# Nanobody substitutions against an EVE domain protein

The target was an EVE domain-containing protein from Alphaproteobacteria. Its binding site consisted mostly of loops, with contributions from helix and strand, and included several acidic side chains.

Target sequence: MAFWLVKSEPEAFSWAQQLDHGVEPWTGVRNYQARNNLSAMKNGDLALFYHSVSEKRIVGVVEVVREAYPDPTAEDPRWVCVDVKAMGAFAHPVSLADIKADPALAEMALLKQSRLSVAPVTETEFRHLTQIGGWTRP

Starting nanobody: EVQLVESGGGVVQPGGSLRLSCAASGFTLSLYIMAWYRQAAGIERELIASISRYGTTNYVDSVKGRFTISRDNSENTMYLQMNSLRAEDTGLYYCARIAEIDLIIEYWGQGTLVTVSS

Backbone model:
């Protein structure tokens, strides 16, 4: 089981919309590193759902339920998407500011590659964030 | 072939109204973030309004309450209703298609000119 962080601008596609629909394709990735990270995902992997730009906080967890396939919103077949399922909200969303202030999270890809929309997260980082965010697997 | 064609620009007096259209072909408009950008002379294009796949709208502060973005999925067309127009709204108006997650502007229209003058 691997762990990830996926970014979405909430005015484009929000956690509330993810939760309402249950399962959603993660379309619109157009960066090669992010695309390669999607291609590495396996069914059952967990991802932190991060609200970017205006909010800058982790708000929930999604599970990968369909491994990488061609992104139907792309004319170029090199772009891929995965399907993700809502797996519950953080009781206490964790802000970028909180992450920056936490020495246990200092090596997170979120901090080192601020423009990367799909990033790896270590198991230790994931457990730490879910603990402080008050998330438990449903 | 992906195309975006703007129309509806023109000359209007301050306080007047215009409705811009962006006709899309080669793709289903409602599956993307669609946006209106404005370019005044000597200035870079600026985002003024957007509509998400789910219909969530966003506006820059200078147009809030005056402009309304909308779409008609049956006609594959996006609109910008512009009310209470001001001289500062003068510019070339572009529609754009934006990839949802990475927020990449993938296609632009040709632009339609709006002139607000007395």

All structures and changes in binding described here were computed, and none was measured. Residues are numbered sequentially along each chain, not by an antibody scheme. Each variant was made from the running best, initially the starting nanobody, and compared with it.

## CDR3 and the neighbouring CDR2

R53H+D102Y was predicted to impair binding severely. In the starting design, the binder's Arg53 in CDR2 formed a salt bridge with target Glu24. Asp102 in CDR3 lay against target Val29, hydrogen bonding backbone to backbone with Gly28, and also to Ser117 and the backbone of Arg30 and Asn31. The variant could not be placed reliably on the target. A small carboxylate suits a loop's backbone amides better than an aromatic ring does, but either substitution could have caused the loss.

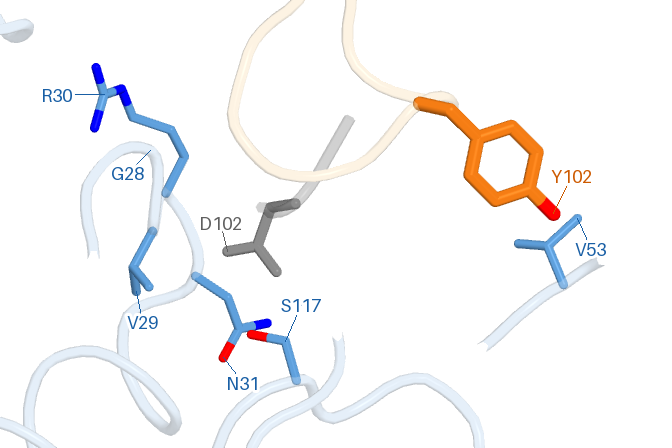
D102Y overlaid on the earlier pose near target Gly28 to Asn31 and Ser117, with the old side chain gray, the new one orange and the target blue. The close-ups each come from a single predicted structure, whose polar contacts are dashed; the text counts only contacts that most of the models share.

I101L+E106Q ranked far lower than the starting design. The binder's Ile101 had rested against target Ser8, Trp26, Gly28 and Val29, while Glu106, further along CDR3, paired with target Arg30. No dependable complex emerged for the variant. Leucine branches at a different carbon and glutamine lacks the charge, so altered fit and a lost salt bridge were both plausible causes.

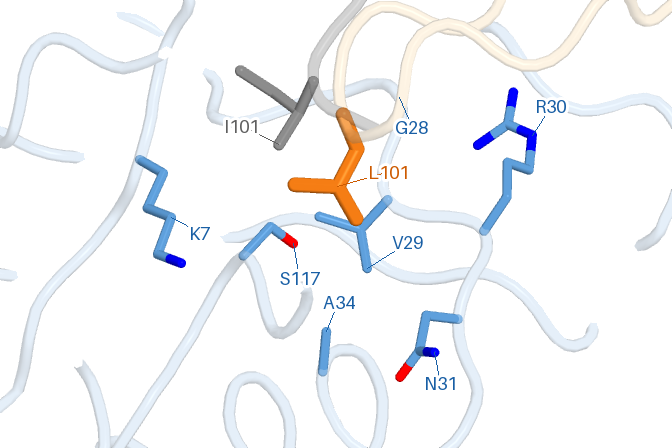
I101L overlaid on the earlier pose, with target Lys7, Gly28 to Asn31 and Ser117.

E100Q was predicted to improve binding and became the running best. This CDR3 residue touched target Phe13 both before and after, and elsewhere the binder's Arg53 lost its salt bridge to target Glu24. The contacts did not explain the gain, though a neutral amide may be easier to accommodate beside an aromatic ring in an acidic site.

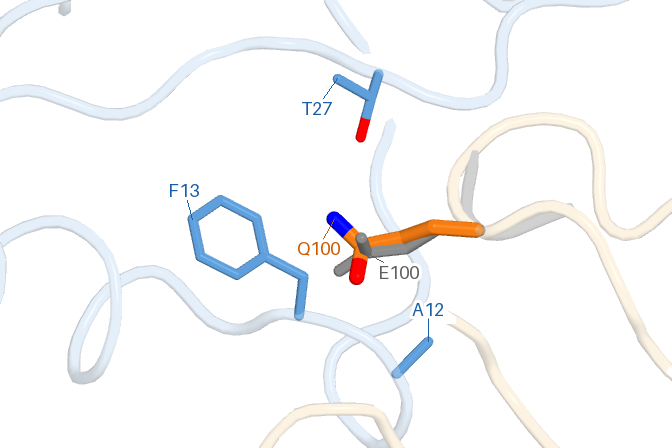
E100Q beside target Ala12, Phe13 and Thr27.

With T56D+Y107K, computed binding went down. In CDR2, Thr56 had leaned on target Glu11, whereas the aspartate hydrogen bonded to target Gln17. In CDR3, Tyr107 had grazed target Glu75, and the lysine found no lasting partner. Placing a negative charge near Glu11 may have cost more than the hydrogen bond returned, although the pair left that unresolved.

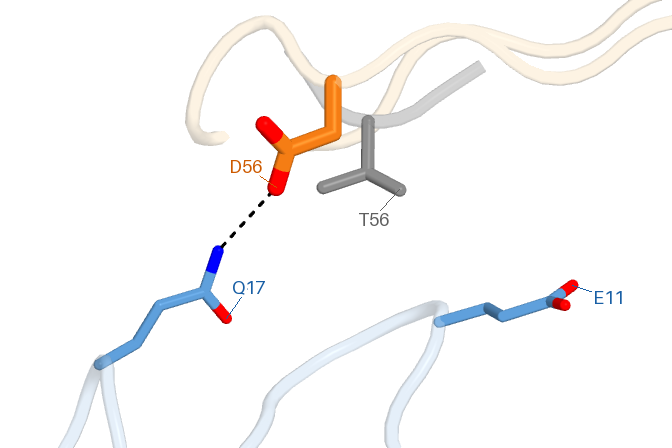
T56D with target Glu11 and Gln17.

T56I+D102R was a far poorer predicted binder. Its position on the target was too uncertain to show what replaced the contact of Thr56 with target Glu11, or the hydrogen bonds of Asp102. Arginine is long, positive and a hydrogen-bond donor, a likely mismatch for backbone amides that need an acceptor. The isoleucine's share was unknown.

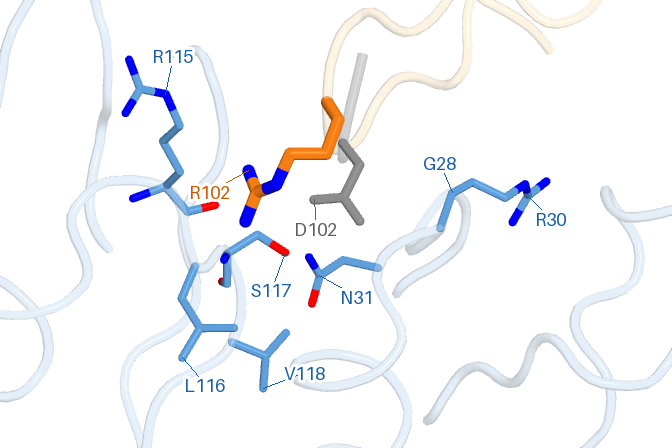
D102R overlaid on the earlier pose, with target Gly28, Arg30, Asn31 and Arg115 to Val118.

D102W was predicted to bind much more weakly, and no convincing binding mode was found. This single substitution showed that replacing the binder's Asp102 was enough for a large loss. The bulky indole probably could not fit between target Ser117 and the loop from Gly28 to Asn31, nor accept the hydrogen bonds offered there.

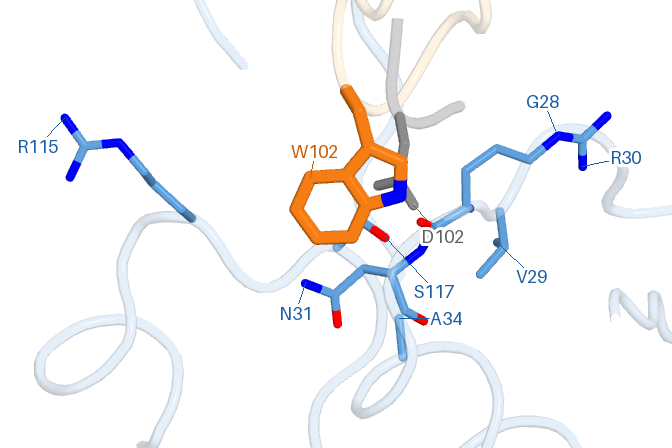
D102W overlaid on the earlier pose, with target Gly28 to Asn31, Arg115 and Ser117.

D102Y on its own ranked far lower, again without a settled position on the target. Tyrosine has a hydroxyl, but presumably holds it too far out to reach the aspartate's partners on the target loop. This substitution could have accounted for the fall with R53H+D102Y, leaving the effect of the histidine open.

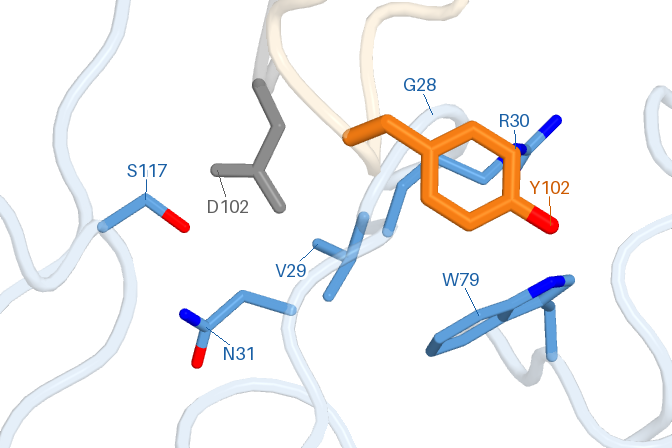
D102Y overlaid on the earlier pose, with target Gly28 to Asn31, Trp79 and Ser117.

R53L sent computed binding sharply down. In the running best, the binder's Arg53 hydrogen bonded to target Thr27, and the leucine variant gave no trustworthy complex. Leucine can neither form that side-chain bond nor complement the nearby target Glu24, which suggested a need for reach, polarity or positive charge here.

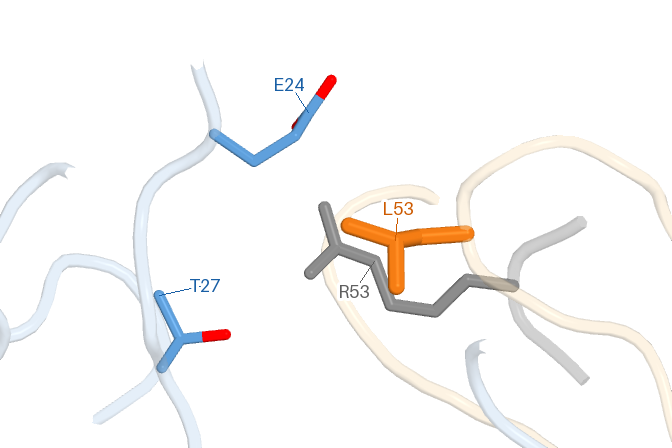
R53L with target Glu24 and Thr27.

Y54V+I101T was predicted to impair binding greatly. Tyr54 in CDR2 had lain against target Phe13, Gln17 and His21 and hydrogen bonded to Glu24, while Ile101 in CDR3 touched target Trp26, Gly28 and Val29. The new contacts could not be assigned with confidence. Valine is probably too short to span the tyrosine's surface, and threonine offers less nonpolar bulk than isoleucine, but their effects were not separated.

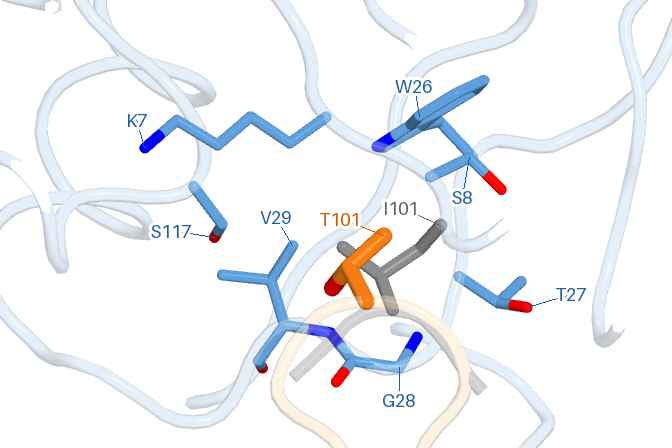
I101T among target Lys7, Ser8, Trp26 to Val29 and Ser117.

## Contacts along the Glu11 and Thr73 loops

T56H+L103V was a poorer predicted binder. The histidine only brushed target Glu11, against which Thr56 had packed. In CDR3, valine kept the contact that Leu103 had made with target Glu9, but with a shorter side chain. Looser packing along this target loop was a reasonable reading, with either position possibly responsible.

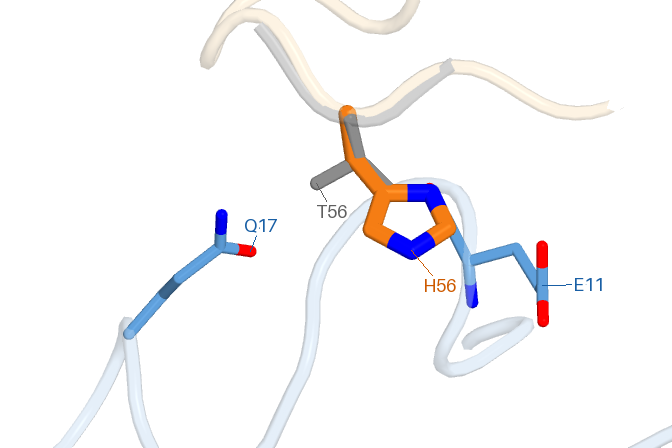
T56H near target Glu11 and Gln17.

Y32H+S52N was predicted to bind more tightly, and both substitutions joined E100Q in the running best. In CDR1, histidine stayed against target Thr73 but lost the tyrosine's hydrogen bond to its backbone. In CDR2, asparagine kept the serine's contact with target Ala12 and added hydrogen bonds to the backbone of Glu11 and Ala12.

Elsewhere, the binder's Tyr54 gained packing against target Glu24 and Tyr107 a hydrogen bond to target Glu75, while Thr56 lost contact with target Glu11 and Ile101 with target Gly28. The longer amide at position 52 may have reached backbone that serine could not, although neither substitution was tested alone.

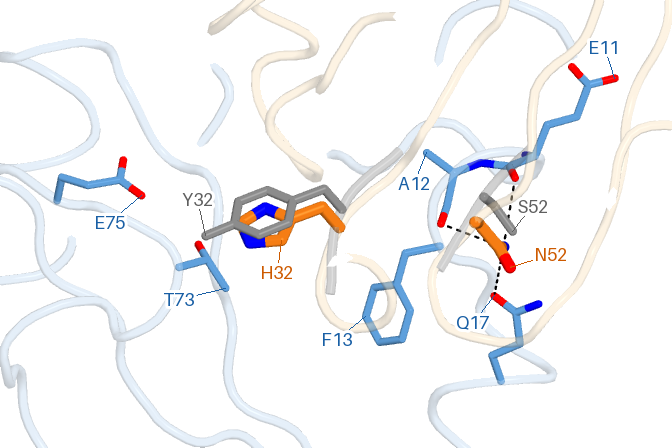
S52N and Y32H with target Glu11 to Phe13, Gln17, Thr73 and Glu75.

## Around Trp26 and the flanking loops

With L29F+I101T, computed binding went up, and both substitutions were carried forward. Binder position 29 in CDR1 made no persistent target contact as either residue. Ile101 had packed against target Ser8, Trp26 and Val29. Threonine packed against Gly28 and Val29 and hydrogen bonded to Trp26, to the Thr27 backbone and, through its own backbone, to that of Gly28. The binder's Arg53 also regained its salt bridge with target Glu24, as Tyr54 lost its packing there.

Threonine keeps isoleucine's branching while adding a hydroxyl, which plausibly suited this partly polar surface, though an indirect effect of Phe29 remained possible. Since I101T had also been in Y54V+I101T, suspicion for that loss moved toward the valine, with the caveat that the parent designs differed.

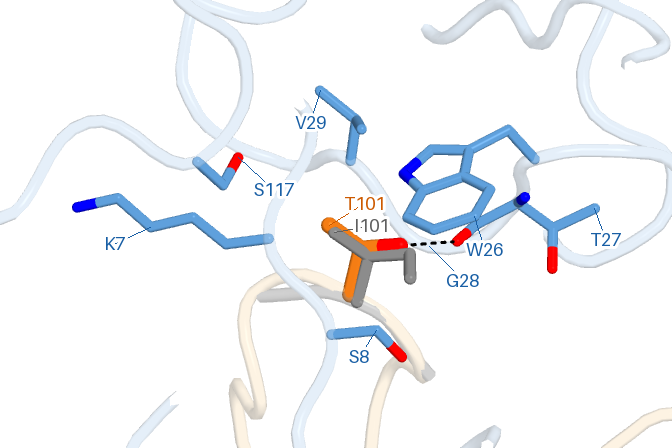
I101T beside target Trp26 to Val29, with Lys7, Ser8 and Ser117.

N52W+I104D ranked far lower than the running best. The binder's Asn52 had hydrogen bonded to target Gln17 and the backbone of Glu11 and Ala12, and Ile104 in CDR3 had lain against target Arg30. No reliable arrangement was found for the variant. Tryptophan may have crowded a small polar site, while aspartate gave up nonpolar surface. Any attraction between the new acid and Arg30 was evidently insufficient to compensate.

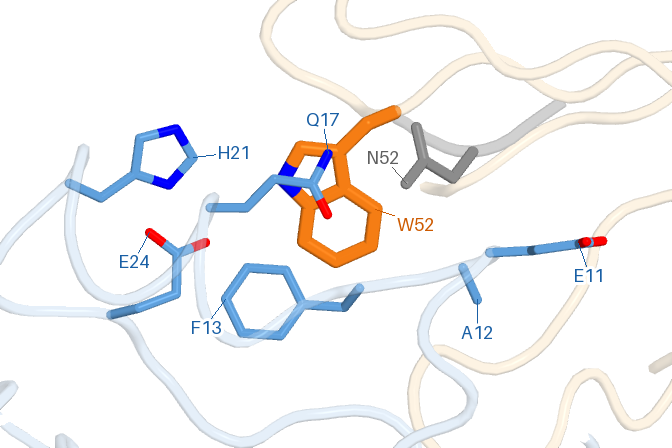
N52W with target Glu11 to Phe13, Gln17, His21 and Glu24.

Y107K left predicted binding essentially unchanged and was not kept. The binder's Tyr107 had hydrogen bonded to target Glu75, and lysine made no stable contact despite its complementary charge. A close approach between binder Arg97 and target Arg30, both positive, also disappeared. Either the hydrogen bond mattered little or the two changes offset each other. The result pointed toward T56D as the cost in T56D+Y107K, albeit on a different parent.

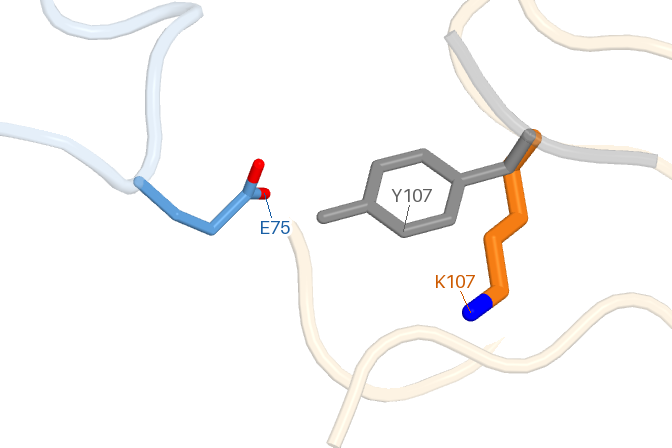
Y107K and target Glu75.

Y54R+T101I was predicted to bind much more weakly. Arginine touched and hydrogen bonded to target His21, but lost the tyrosine's contacts with Phe13, Gln17 and Glu24. Isoleucine returned to packing against target Ser8, Trp26 and Val29, without the threonine's hydrogen bonds. Binder Asn58 gained a hydrogen bond to target Glu11, and binder Arg97 no longer sat close to target Arg30, but these changes apparently did not make up for the losses. Both substitutions may have contributed.

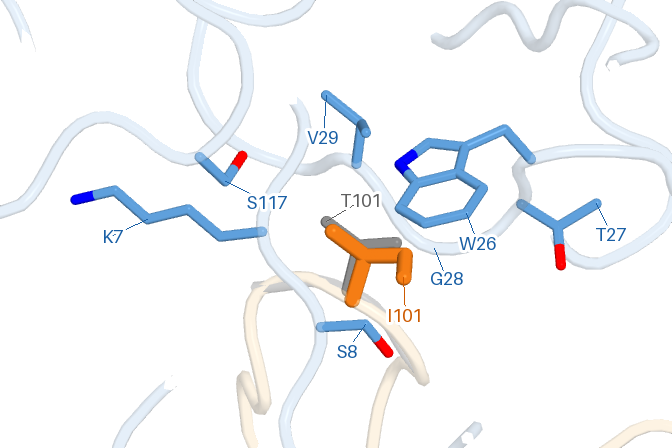
T101I among target Lys7, Ser8, Trp26 to Val29 and Ser117.

## The Gly28 loop and Ser117

Y54T+D102F was a far poorer predicted binder, with no well-defined complex to inspect. Threonine removed the ring that had covered target Phe13, Gln17 and His21. Phenylalanine removed the carboxylate facing target Arg30, Asn31 and Ser117. The result matched those for other aromatic residues at binder position 102, so it said little about Thr54 itself.

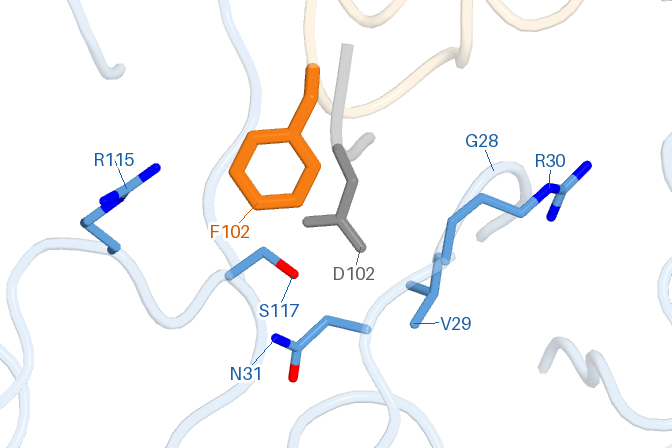
D102F overlaid on the earlier pose, with target Gly28 to Asn31, Arg115 and Ser117.

With D102Q, computed binding went far down. Glutamine lost the aspartate's whole network with the target and only skimmed Glu9, Ala12 and Ser117. The rest of the interface shifted too: binder Asn52 lost its hold on target Glu11 and Ala12, while Tyr54 gained contact with target Glu24, Thr56 with target Gln17, and Gln100 with the backbone of target Pro25. Even a modest polar replacement did not serve, suggesting that the site depended on aspartate's short reach, its charge or both.

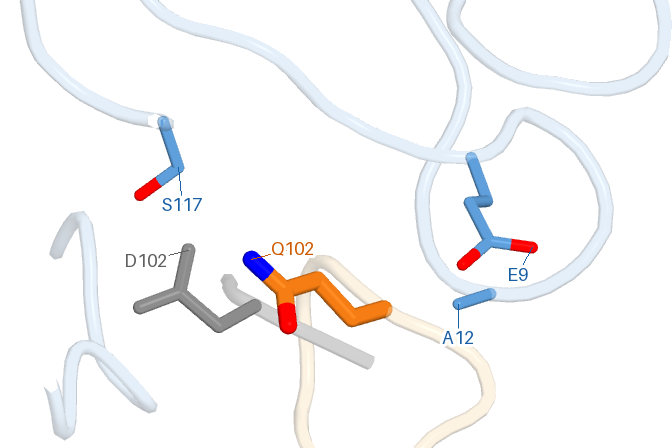
D102Q with target Glu9, Ala12 and Ser117, the earlier binder overlaid on the new pose.

## The whole interface

The best design overall carried L29F+Y32H+S52N+E100Q+I101T. It ranked far higher than the starting nanobody, and its interface was predicted with confidence.

Final nanobody: EVQLVESGGGVVQPGGSLRLSCAASGFTFSLHIMAWYRQAAGIERELIASINRYGTTNYVDSVKGRFTISRDNSENTMYLQMNSLRAEDTGLYYCARIAQTDLIIEYWGQGTLVTVSS

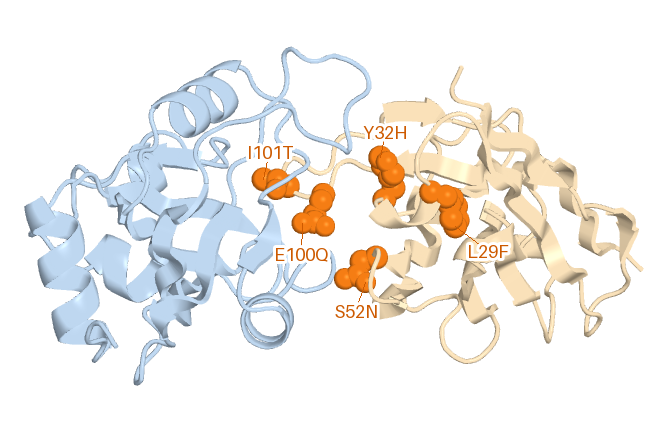
The final complex, with the target pale blue, the binder pale orange and side chains that differ from the start as orange spheres.

The predictions favored compact polar side chains that met the target's exposed backbone. The clearest case was the binder's Asp102, where aromatic residues and even glutamine brought large losses. Thr101 and Asn52 followed the same pattern, although each arrived with a second substitution. In CDR2, the favored designs kept Arg53 near target Glu24 and Thr27, and the aromatic Tyr54 across target Phe13, Gln17 and His21. Neutral glutamine was preferred to glutamate at binder position 100, while position 107 tolerated lysine.

On the weaker evidence of paired substitutions, the predictions also favored keeping the binder's Thr56, the nonpolar Leu103 and Ile104, and the acidic Glu106 opposite target Arg30. They argued against bulk at binder positions 52 and 102, leucine at 53, loss of the ring at 54, and adding a charge merely because an opposite one lay nearby.